# Reading a nanobody interface on a Spiroplasma PPC domain

The surface in question has two neighbouring parts. One is a helix running from A22 to Y31, which offers greasy I23 and V27, acidic D26, aromatic F29 and polar Q30. The other is the start of the chain: M1, then a strand with E2, I3 and E5. The target is a PPC domain-containing protein from Spiroplasma, and the sequence shown may be only one domain of it.

Target sequence: MEIKERSNRILLIMNSGENIKAILNDVVFQYGIIEATIYGFGYCKEIEWGTLEKEDPIFYKKNFLKKTAIISSFNGSITDRNIHVHMSGIGTNNFIFSGHFISAISGENFSVTLDILKTE

The binder is a nanobody, a single antibody domain that makes contact mostly through three loops: CDR1, CDR2 and CDR3. Residues in both chains are numbered sequentially along the sequences shown.

Starting binder: QVQLVESGGGLVQPGGSLRLSCAASGSGSRLEFAGWYRQAPGEQRESVASMNVRGNTRYADSVKGRFTISRDNAKNTVALQMNSLKPEDTAVYYCHAFVRPRGVISLYWGQGTQVTVSS

Co-folded model of the target and the binder:
């Protein structure tokens, strides 16, 4: 992975085979990120996501795909140092999925931008 | 090219101690973020301890109070002091660091060192 820094923005360019959730946690800790917006896209080799199962309280059913997928959107925020991302993607045979991001292994051309919100 | 090399693993009895060390070498190998991950057989790799560029530390709940991460910037090393070791701490331990070899931060992993806690 490479990190490109530009003012309040950080671009993460991931290599294939990297743990996306673990990297995001390490980057939040490295840069002391309290608040930010997250957006990204690329391929993944495997992905775990939640879909809504209950509304009160909100409860997710976990889903897992161990195949290459296109991640068309990877959108979220960091608030109080906590990462919260929703994503959408498409696998083989036009399998479309969307939901709460739990974890993934990067594939080709996976990148994430963090737009850090300054407190001052 | 930057290399991370772990040392200090081995076999130890429960309640014992080990000190792991990770040396970074190569042009532009100054450590910024550094930390330790571990992987037990059949499990996913998990974060154990890390230190950011400001010297702040973070520990997994399972190791708090028993493990201490430290860094020597002059020697370009990161160390993990592991006390009160338990059989559950048995794993391959990996050094992991952000390094800026050409003004761009890159992520590196060491080869791993085995820690075995057994009677």
């Amino acid at each position: 992975m490479e990190i490109k820094e530009r003012s309040n923005r950080i671009l993460l360019i991931m290599n294939s085979g990297e743990n996306i959730k673990a990297i995001l946690n390490d980057v939040v800790f490295q840069y002391g990120i309290i608040e930010a917006t997250i957006y990204g896209f690329g391929y993944c080799k495997e992905i775990e996501w939640g879909t809504l199962e209950k509304e009160d309280p909100i409860f997710y059913k976990k889903n897992f795909l161990k195949k290459t997928a296109i991640i068309s959107s990877f959108n979220g925020s960091i608030t109080d140092r906590n990462i919260h991302v929703h994503m959408s993607g498409i696998g083989t045979n036009n399998f479309i999925f969307s939901g709460h991001f739990i974890s993934a292994i990067s594939g080709e051309n996976f990148s994430v931008t963090l737009d850090i919100l300054k407190t001052e | 090219q930057v290399q991370l090399v772990e040392s200090g693993g081995g076999l130890v009895q429960p309640g014992g101690s080990l000190r792991l060390s990770c040396a970074a070498s190569g042009s532009g190998s100054r450590l910024e973020f550094a930390g330790w991950y571990r992987q037990a057989p059949g499990e996913q790799r998990e974060s154990v301890a890390s230190m950011n560029v400001r010297g702040n530390t973070r520990y997994a709940d399972s190791v708090k109070g028993r493990f201490t991460i430290s860094r020597d910037n002059a020697k370009n090393t990161v160390a993990l002091q592991m006390n009160s070791l338990k059989p559950e701490d048995t794993a391959v331990y990996y050094c992991h660091a952000f390094v800026r070899p050409r003004g761009v931060i890159s992520l590196y992993w060491g080869q791993g060192t085995q820690v075995t806690v057994s009677s």

Everything said here about structure and binding is inferred by computation; none of it was observed in an experiment. Each step changes the best design so far, and the result is compared with that design.

## CDR2 over Q30, CDR3 along the first strand

Is the V53->S/S106->K variant predicted to be the better binder here? Yes, predicted far better, so both mutations are carried forward. In CDR2, V53 packs on the target's Q30 and bonds to it through its backbone; S53 keeps that hydrogen bond and adds one from its side chain. In CDR3, residue 106 only grazes M1 and E2 before and after. Lysine's positive charge may suit acidic E2, but the pair can't be separated.

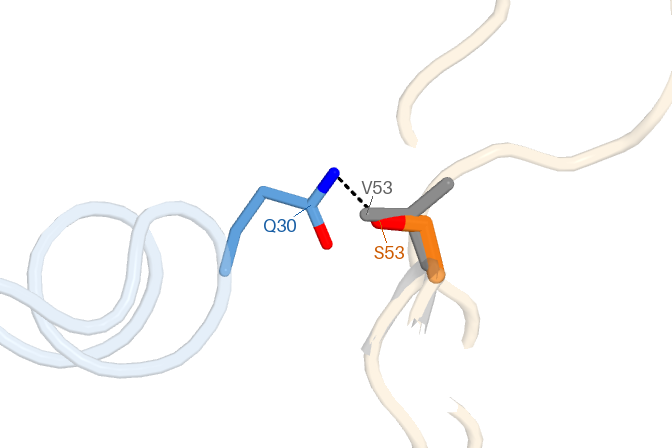
V53->S in close-up, with the old side chain gray, the new one orange and target residue Q30 blue. The close-ups each come from a single predicted structure, whose polar contacts are dashed; the text counts only contacts that most of the models share.

With S53->I/L107->F, is binding to the target tightened or loosened? Loosened, by the look of the prediction, and by a lot; the best design so far stays. S53 holds Q30 through two hydrogen bonds, while L107, in CDR3, packs on M1 and I23 and pairs with M1 backbone to backbone. The model doesn't settle on a reliable position for the variant, so there are no new contacts to compare. Both new side chains are larger, and may simply fit poorly.

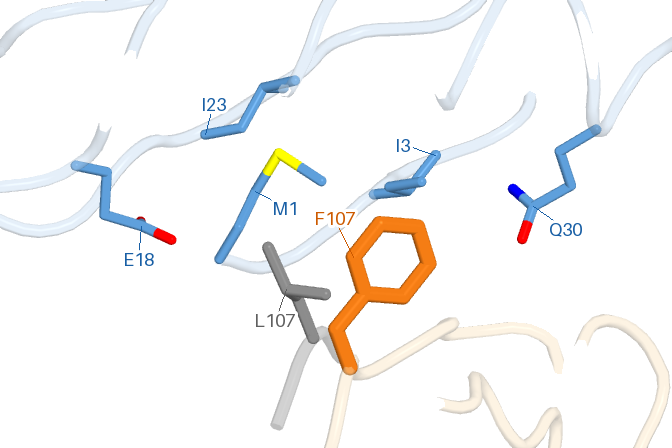
L107->F in close-up, with target residues M1, I3, E18, I23 and Q30.

Is S50->N/V104->I something I'd regret ordering, binding-wise? Not really; predicted binding is about the same, and neither mutation is kept. In CDR2, S50 only grazes F29, whereas N50 packs against it. In CDR3, I104 packs on E2 just as V104 does. Valine and isoleucine are both greasy and close in size, which may be why little changes there.

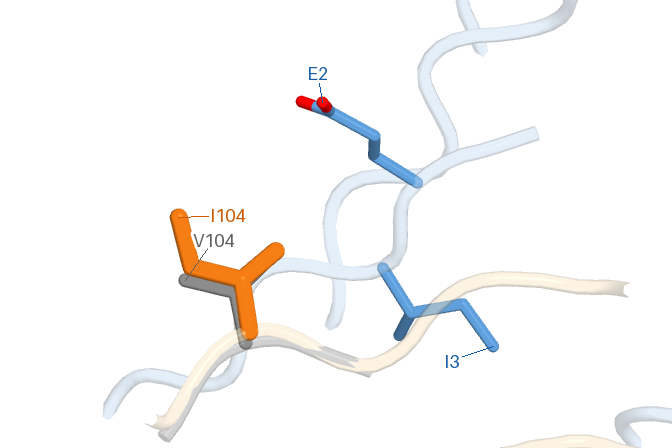
V104->I in close-up, with target residues E2 and I3.

## The CDR2 arginines and the greasy patch under CDR3

Which direction does the predicted affinity for the target move with R54->Q/R58->I? Downward, so both arginines stay. R54's side chain hydrogen-bonds to the backbone of F29 and Q30, and Q54 has no steady contact. R58's side chain bonds to the backbone of N25, forms a salt bridge with D26 and packs on F29; I58 keeps only the packing. Isoleucine has no charge to offer D26, a likely part of the loss, though two residues changed at once.

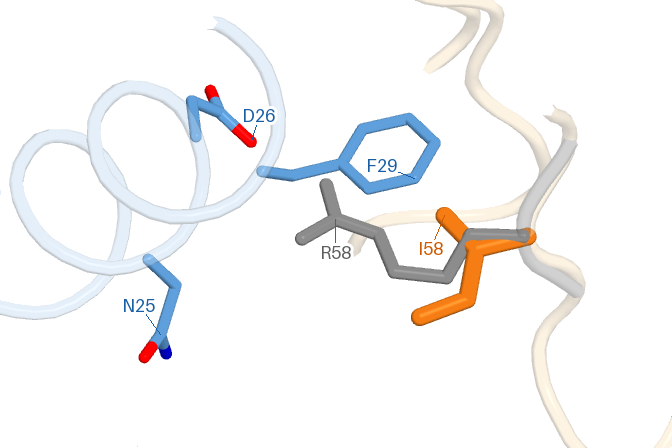
R58->I in close-up, with target residues N25, D26 and F29.

Does S53->T/F98->T damage predicted binding to the target? It does; binding suffers badly, and the best design so far is unchanged. F98, in CDR3, packs on M1, I3, D26, V27 and Q30, but T98 only grazes I3 and Q30. T53 loses both hydrogen bonds to Q30, and L107 lets go of I23, while I105 gains packing on E5. Threonine is probably too small to fill the space of a phenylalanine, though the change at 53 may contribute.

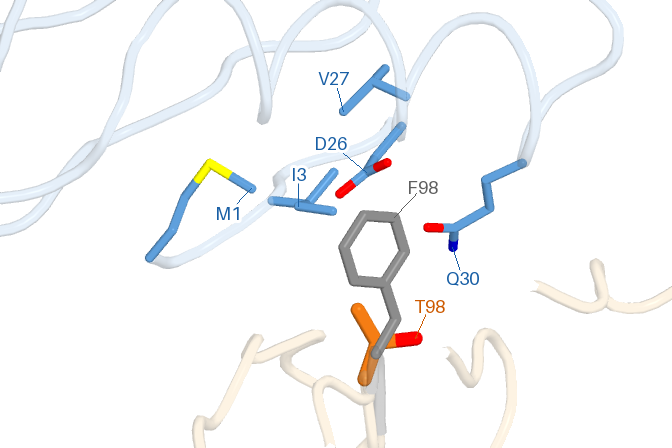
F98->T in close-up, with target residues M1, I3, D26, V27 and Q30.

## Aromatic F33 and the turn to M1

Is the F33->W/L107->Q variant predicted to be the better binder here? No, predicted far worse, and neither mutation is adopted. F33, in CDR1, packs on D26, F29 and Q30; W33 loses F29 but gains a hydrogen bond to Q30. Q107 keeps its backbone pairing with M1 and reaches E18, but gives up I23. K106 gains a salt bridge with E2, while S53 loses its backbone bond to Q30 and F98 its packing on D26 and V27. One inference is that polar glutamine suits greasy I23 less well than leucine does.

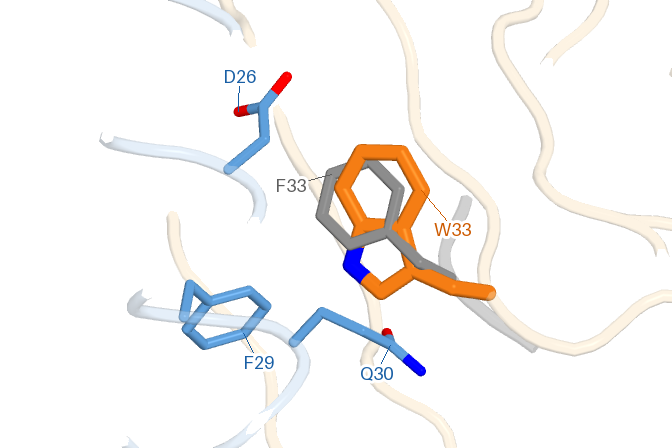
F33->W in close-up, with target residues D26, F29 and Q30.

With R58->Q/F98->Y/K106->R, is binding to the target tightened or loosened? Loosened, the prediction says, and heavily; the best design so far stands. Q58 still packs on F29 but loses the bonds to N25 and D26. Y98 keeps M1 and I3 but loses D26, V27 and Q30, and L107 no longer packs on I23. R106 does gain packing and a salt bridge with E2, evidently not enough to compensate. Tyrosine's added polar group may be unwelcome among greasy neighbours, but three changes share the result.

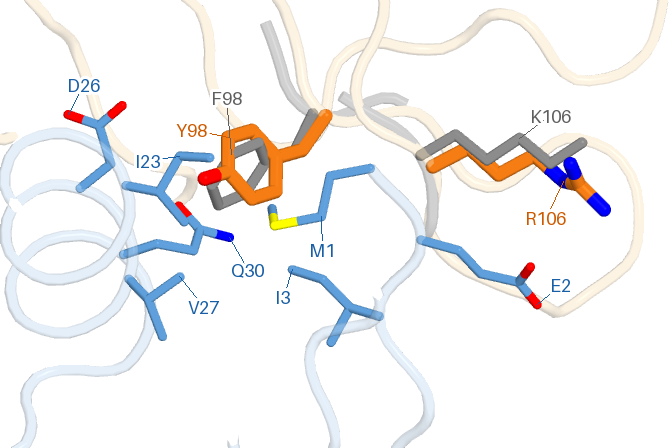
F98->Y and K106->R in close-up, with target residues M1, E2, I3, I23, D26, V27 and Q30.

Is F33->I/N56->Y something I'd regret ordering, binding-wise? Probably; predicted binding gets far worse, and both mutations are dropped. I33 still packs on F29 and Q30 but loses D26. In CDR2, Y56 packs on F29 just as N56 does. Isoleucine lacks phenylalanine's flat ring, which may matter here, but the visible loss is small for so large a drop.

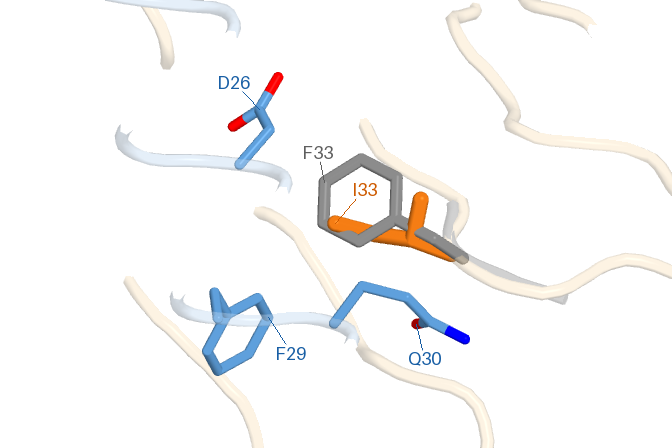
F33->I in close-up, with target residues D26, F29 and Q30.

Which direction does the predicted affinity for the target move with R58->Y/L107->V? Downward, and the best design so far remains in place. Y58 packs on F29 without the bonds to N25 and D26. V107 keeps its backbone pairing and packing with M1 but trades I23 for I3, while F98 loses M1. Tyrosine carries no positive charge for D26, and valine is shorter than leucine; either could contribute.

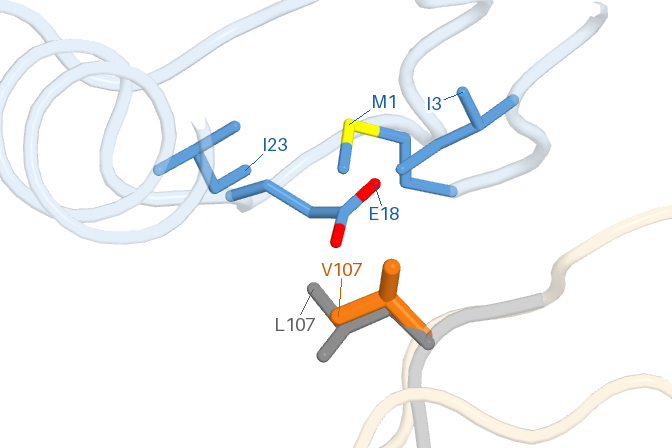
L107->V in close-up, with target residues M1, I3, E18 and I23.

## N52, K106 and R54 one after another

Does N52->V damage predicted binding to the target? It does, and severely, so N52 stays. This mutation stands alone, so the effect belongs to it. N52, in CDR2, packs on F29 and Q30, and its side chain hydrogen-bonds to the backbone of F29. V52 keeps the packing but can't make that bond, and S53 next door loses both of its bonds to Q30. Losing this polar anchor is the likely reason.

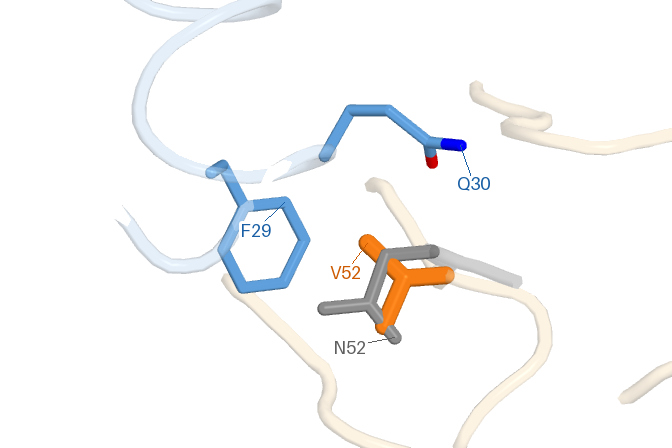
N52->V in close-up, with target residues F29 and Q30.

Is the E32->T/K106->W variant predicted to be the better binder here? No, predicted far worse, and neither mutation is kept. In CDR1, residue 32 grazes Q30 either way. W106 packs on E2, which K106 only grazes, and I105 gains packing on E5, but F98 loses M1. Tryptophan gives up lysine's positive charge beside acidic E2, a possible cause.

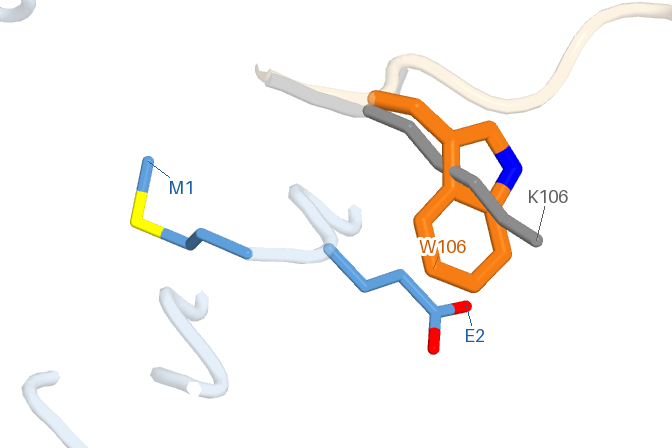
K106->W in close-up, with target residues M1 and E2.

With R54->Y, is binding to the target tightened or loosened? Seemingly neither: the prediction is about the same, and R54 is retained. Its side-chain bonds to the backbone of F29 and Q30 disappear, leaving Y54 just brushing Q30. Those bonds apparently count for little, and the contacts don't show why.

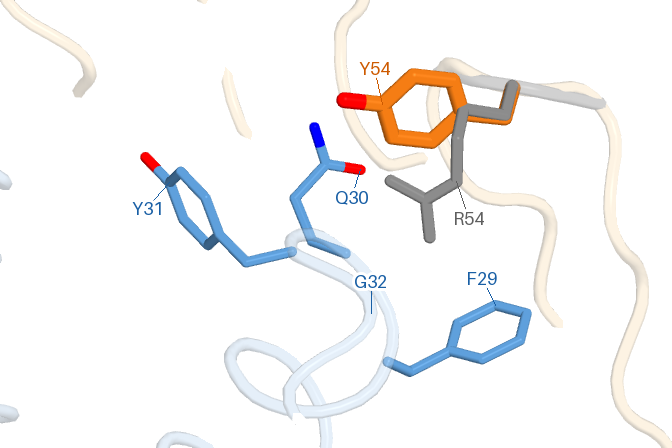
R54->Y in close-up, with target residues F29, Q30, Y31 and G32.

## Edges of the interface, and F98 again

Is E32->L/G55->D/V104->T something I'd regret ordering, binding-wise? Not really; predicted binding is about the same, and the best design so far doesn't change. L32 grazes Q30 as E32 does, and residue 55, in CDR2, has no steady contact either way. T104 still packs on E2 and adds a hydrogen bond to it, while F33 gains a backbone bond to Q30. The gains are modest, and may be offset elsewhere.

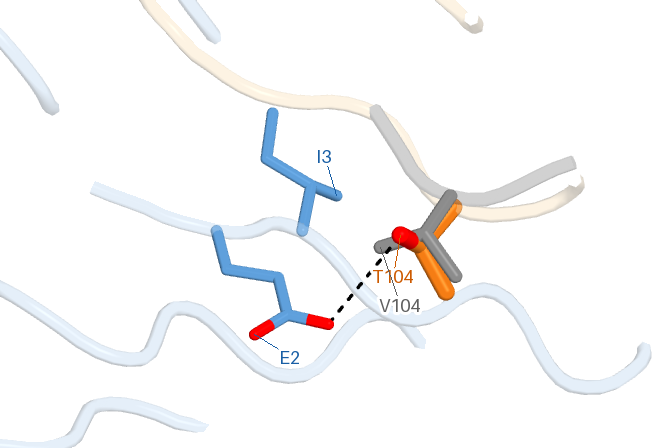
V104->T in close-up, with target residues E2 and I3.

Which direction does the predicted affinity for the target move with S50->F/R58->Y/F98->W? Downward, so all three are set aside. F50 only grazes D26 and F29. Y58 again lacks the bonds to N25 and D26. W98 keeps I3, D26, V27 and Q30 but loses M1, and L107 swaps I23 for I3. The lost charge at 58 is one plausible cause; tryptophan's extra bulk is another.

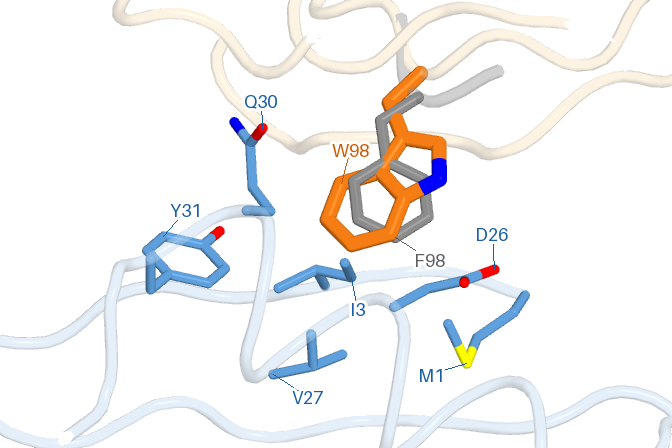
F98->W in close-up, with target residues M1, I3, D26, V27, Q30 and Y31.

Does L31->M/N56->E/V104->R damage predicted binding to the target? It doesn't; binding improves, and all three mutations are carried forward. Residue 31, in CDR1, has no steady contact before or after, and E56 packs on F29 as N56 does. R104 only grazes E2, where V104 packs on it, and I105 gains packing on E5. A positive charge near acidic E2 may help, though the three changes aren't separated.

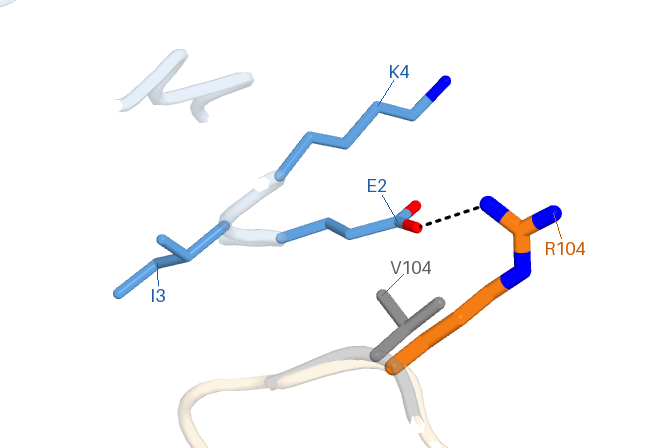
V104->R in close-up, with target residues E2, I3 and K4.

Is the P101->W variant predicted to be the better binder here? Yes, predicted better, and W101 joins the design. Residue 101, in CDR3, has no steady contact with the target as proline or as tryptophan. The one noted change is unfavorable: the binder's E32 now sits near the target's E5, both negative. The contacts don't explain the gain.

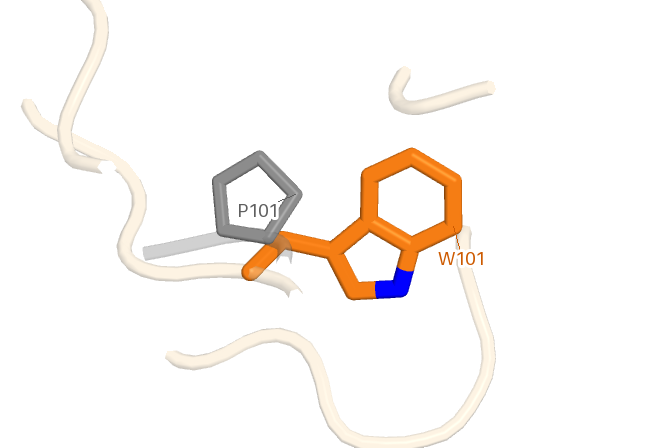
P101->W in close-up, with no target residue near enough to be drawn.

With F98->E, is binding to the target tightened or loosened? Loosened, by the model's reckoning, and by a wide margin; F98 stays. E98 packs only on I3, losing M1, D26, V27 and Q30, and the whole binder shifts in the model. A negative charge is a poor match for greasy neighbours and for acidic D26, which is the likely reason.

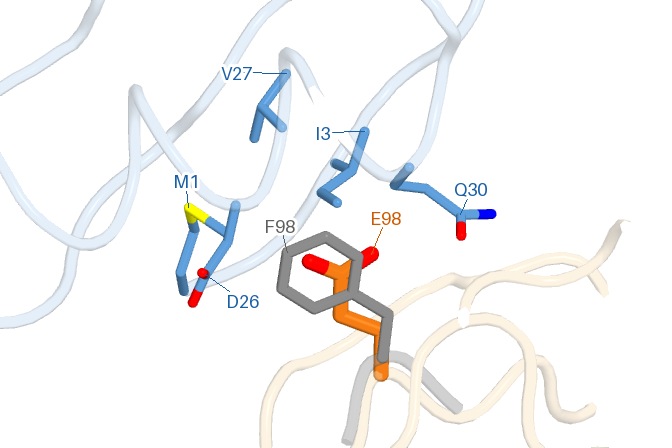
F98->E in close-up, with target residues M1, I3, D26, V27 and Q30.

Is S53->G something I'd regret ordering, binding-wise? Not really; predicted binding is about the same, and S53 stays. G53 has no side chain to bond with Q30 but keeps the backbone hydrogen bond. The side-chain bond therefore seems to add little.

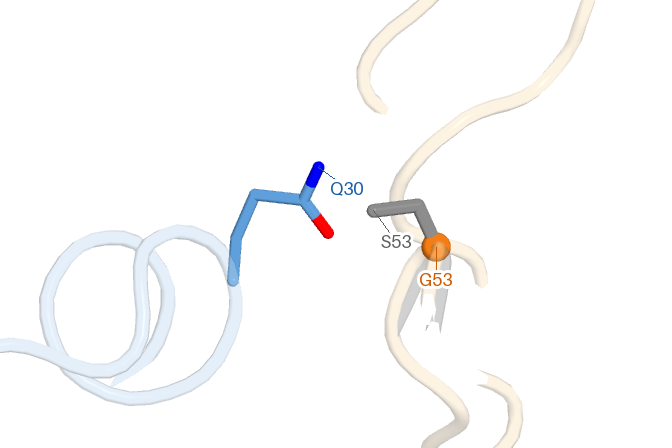
S53->G in close-up, with target residue Q30.

The best design overall carries V53->S, S106->K, L31->M, N56->E, V104->R and P101->W, and is predicted to bind far better than the starting one.

Final binder: QVQLVESGGGLVQPGGSLRLSCAASGSGSRMEFAGWYRQAPGEQRESVASMNSRGETRYADSVKGRFTISRDNAKNTVALQMNSLKPEDTAVYYCHAFVRWRGRIKLYWGQGTQVTVSS

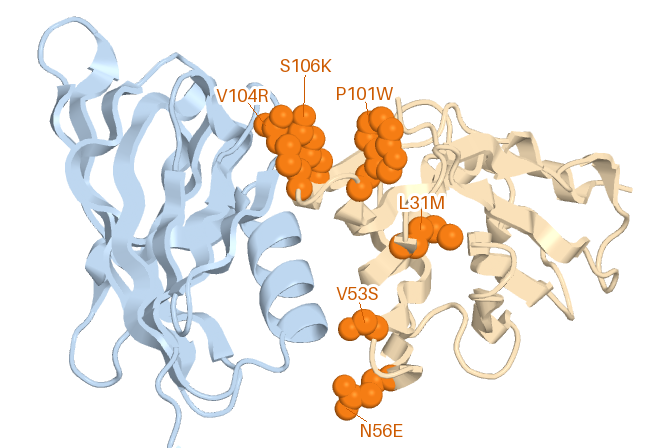
The whole final complex, with the target pale blue, the binder pale orange, and the side chains that differ from the start as orange spheres.

## What this target wants from a binder

The predictions favor a large, greasy aromatic at 98, set among M1, I3, D26, V27 and Q30. Phenylalanine is the best tried: glutamate fails alone, while threonine, tyrosine and tryptophan appear only in weaker combinations. They also favor asparagine at 52, whose side chain can bond to the backbone of F29; valine fails there alone.

Other preferences are less certain, because the mutations came in groups. Every combination that replaces R58, F33 or L107 is predicted to be worse. That favors a positive charge near D26, phenylalanine against the helix, and leucine beside M1 and I23. Near E2, positive side chains at 104 and 106 look promising, but neither was tested alone.

Some positions are forgiving. Position 53 accepts serine or glycine, and 54 accepts arginine or tyrosine. Tryptophan at 101 is favored without a visible reason. The things to avoid are a negative charge at 98 and the loss of the polar side chain at 52. It is also unwise to judge a mutation by its contacts alone: some bonds vanish here at no predicted cost, and some gains arrive with no new contact.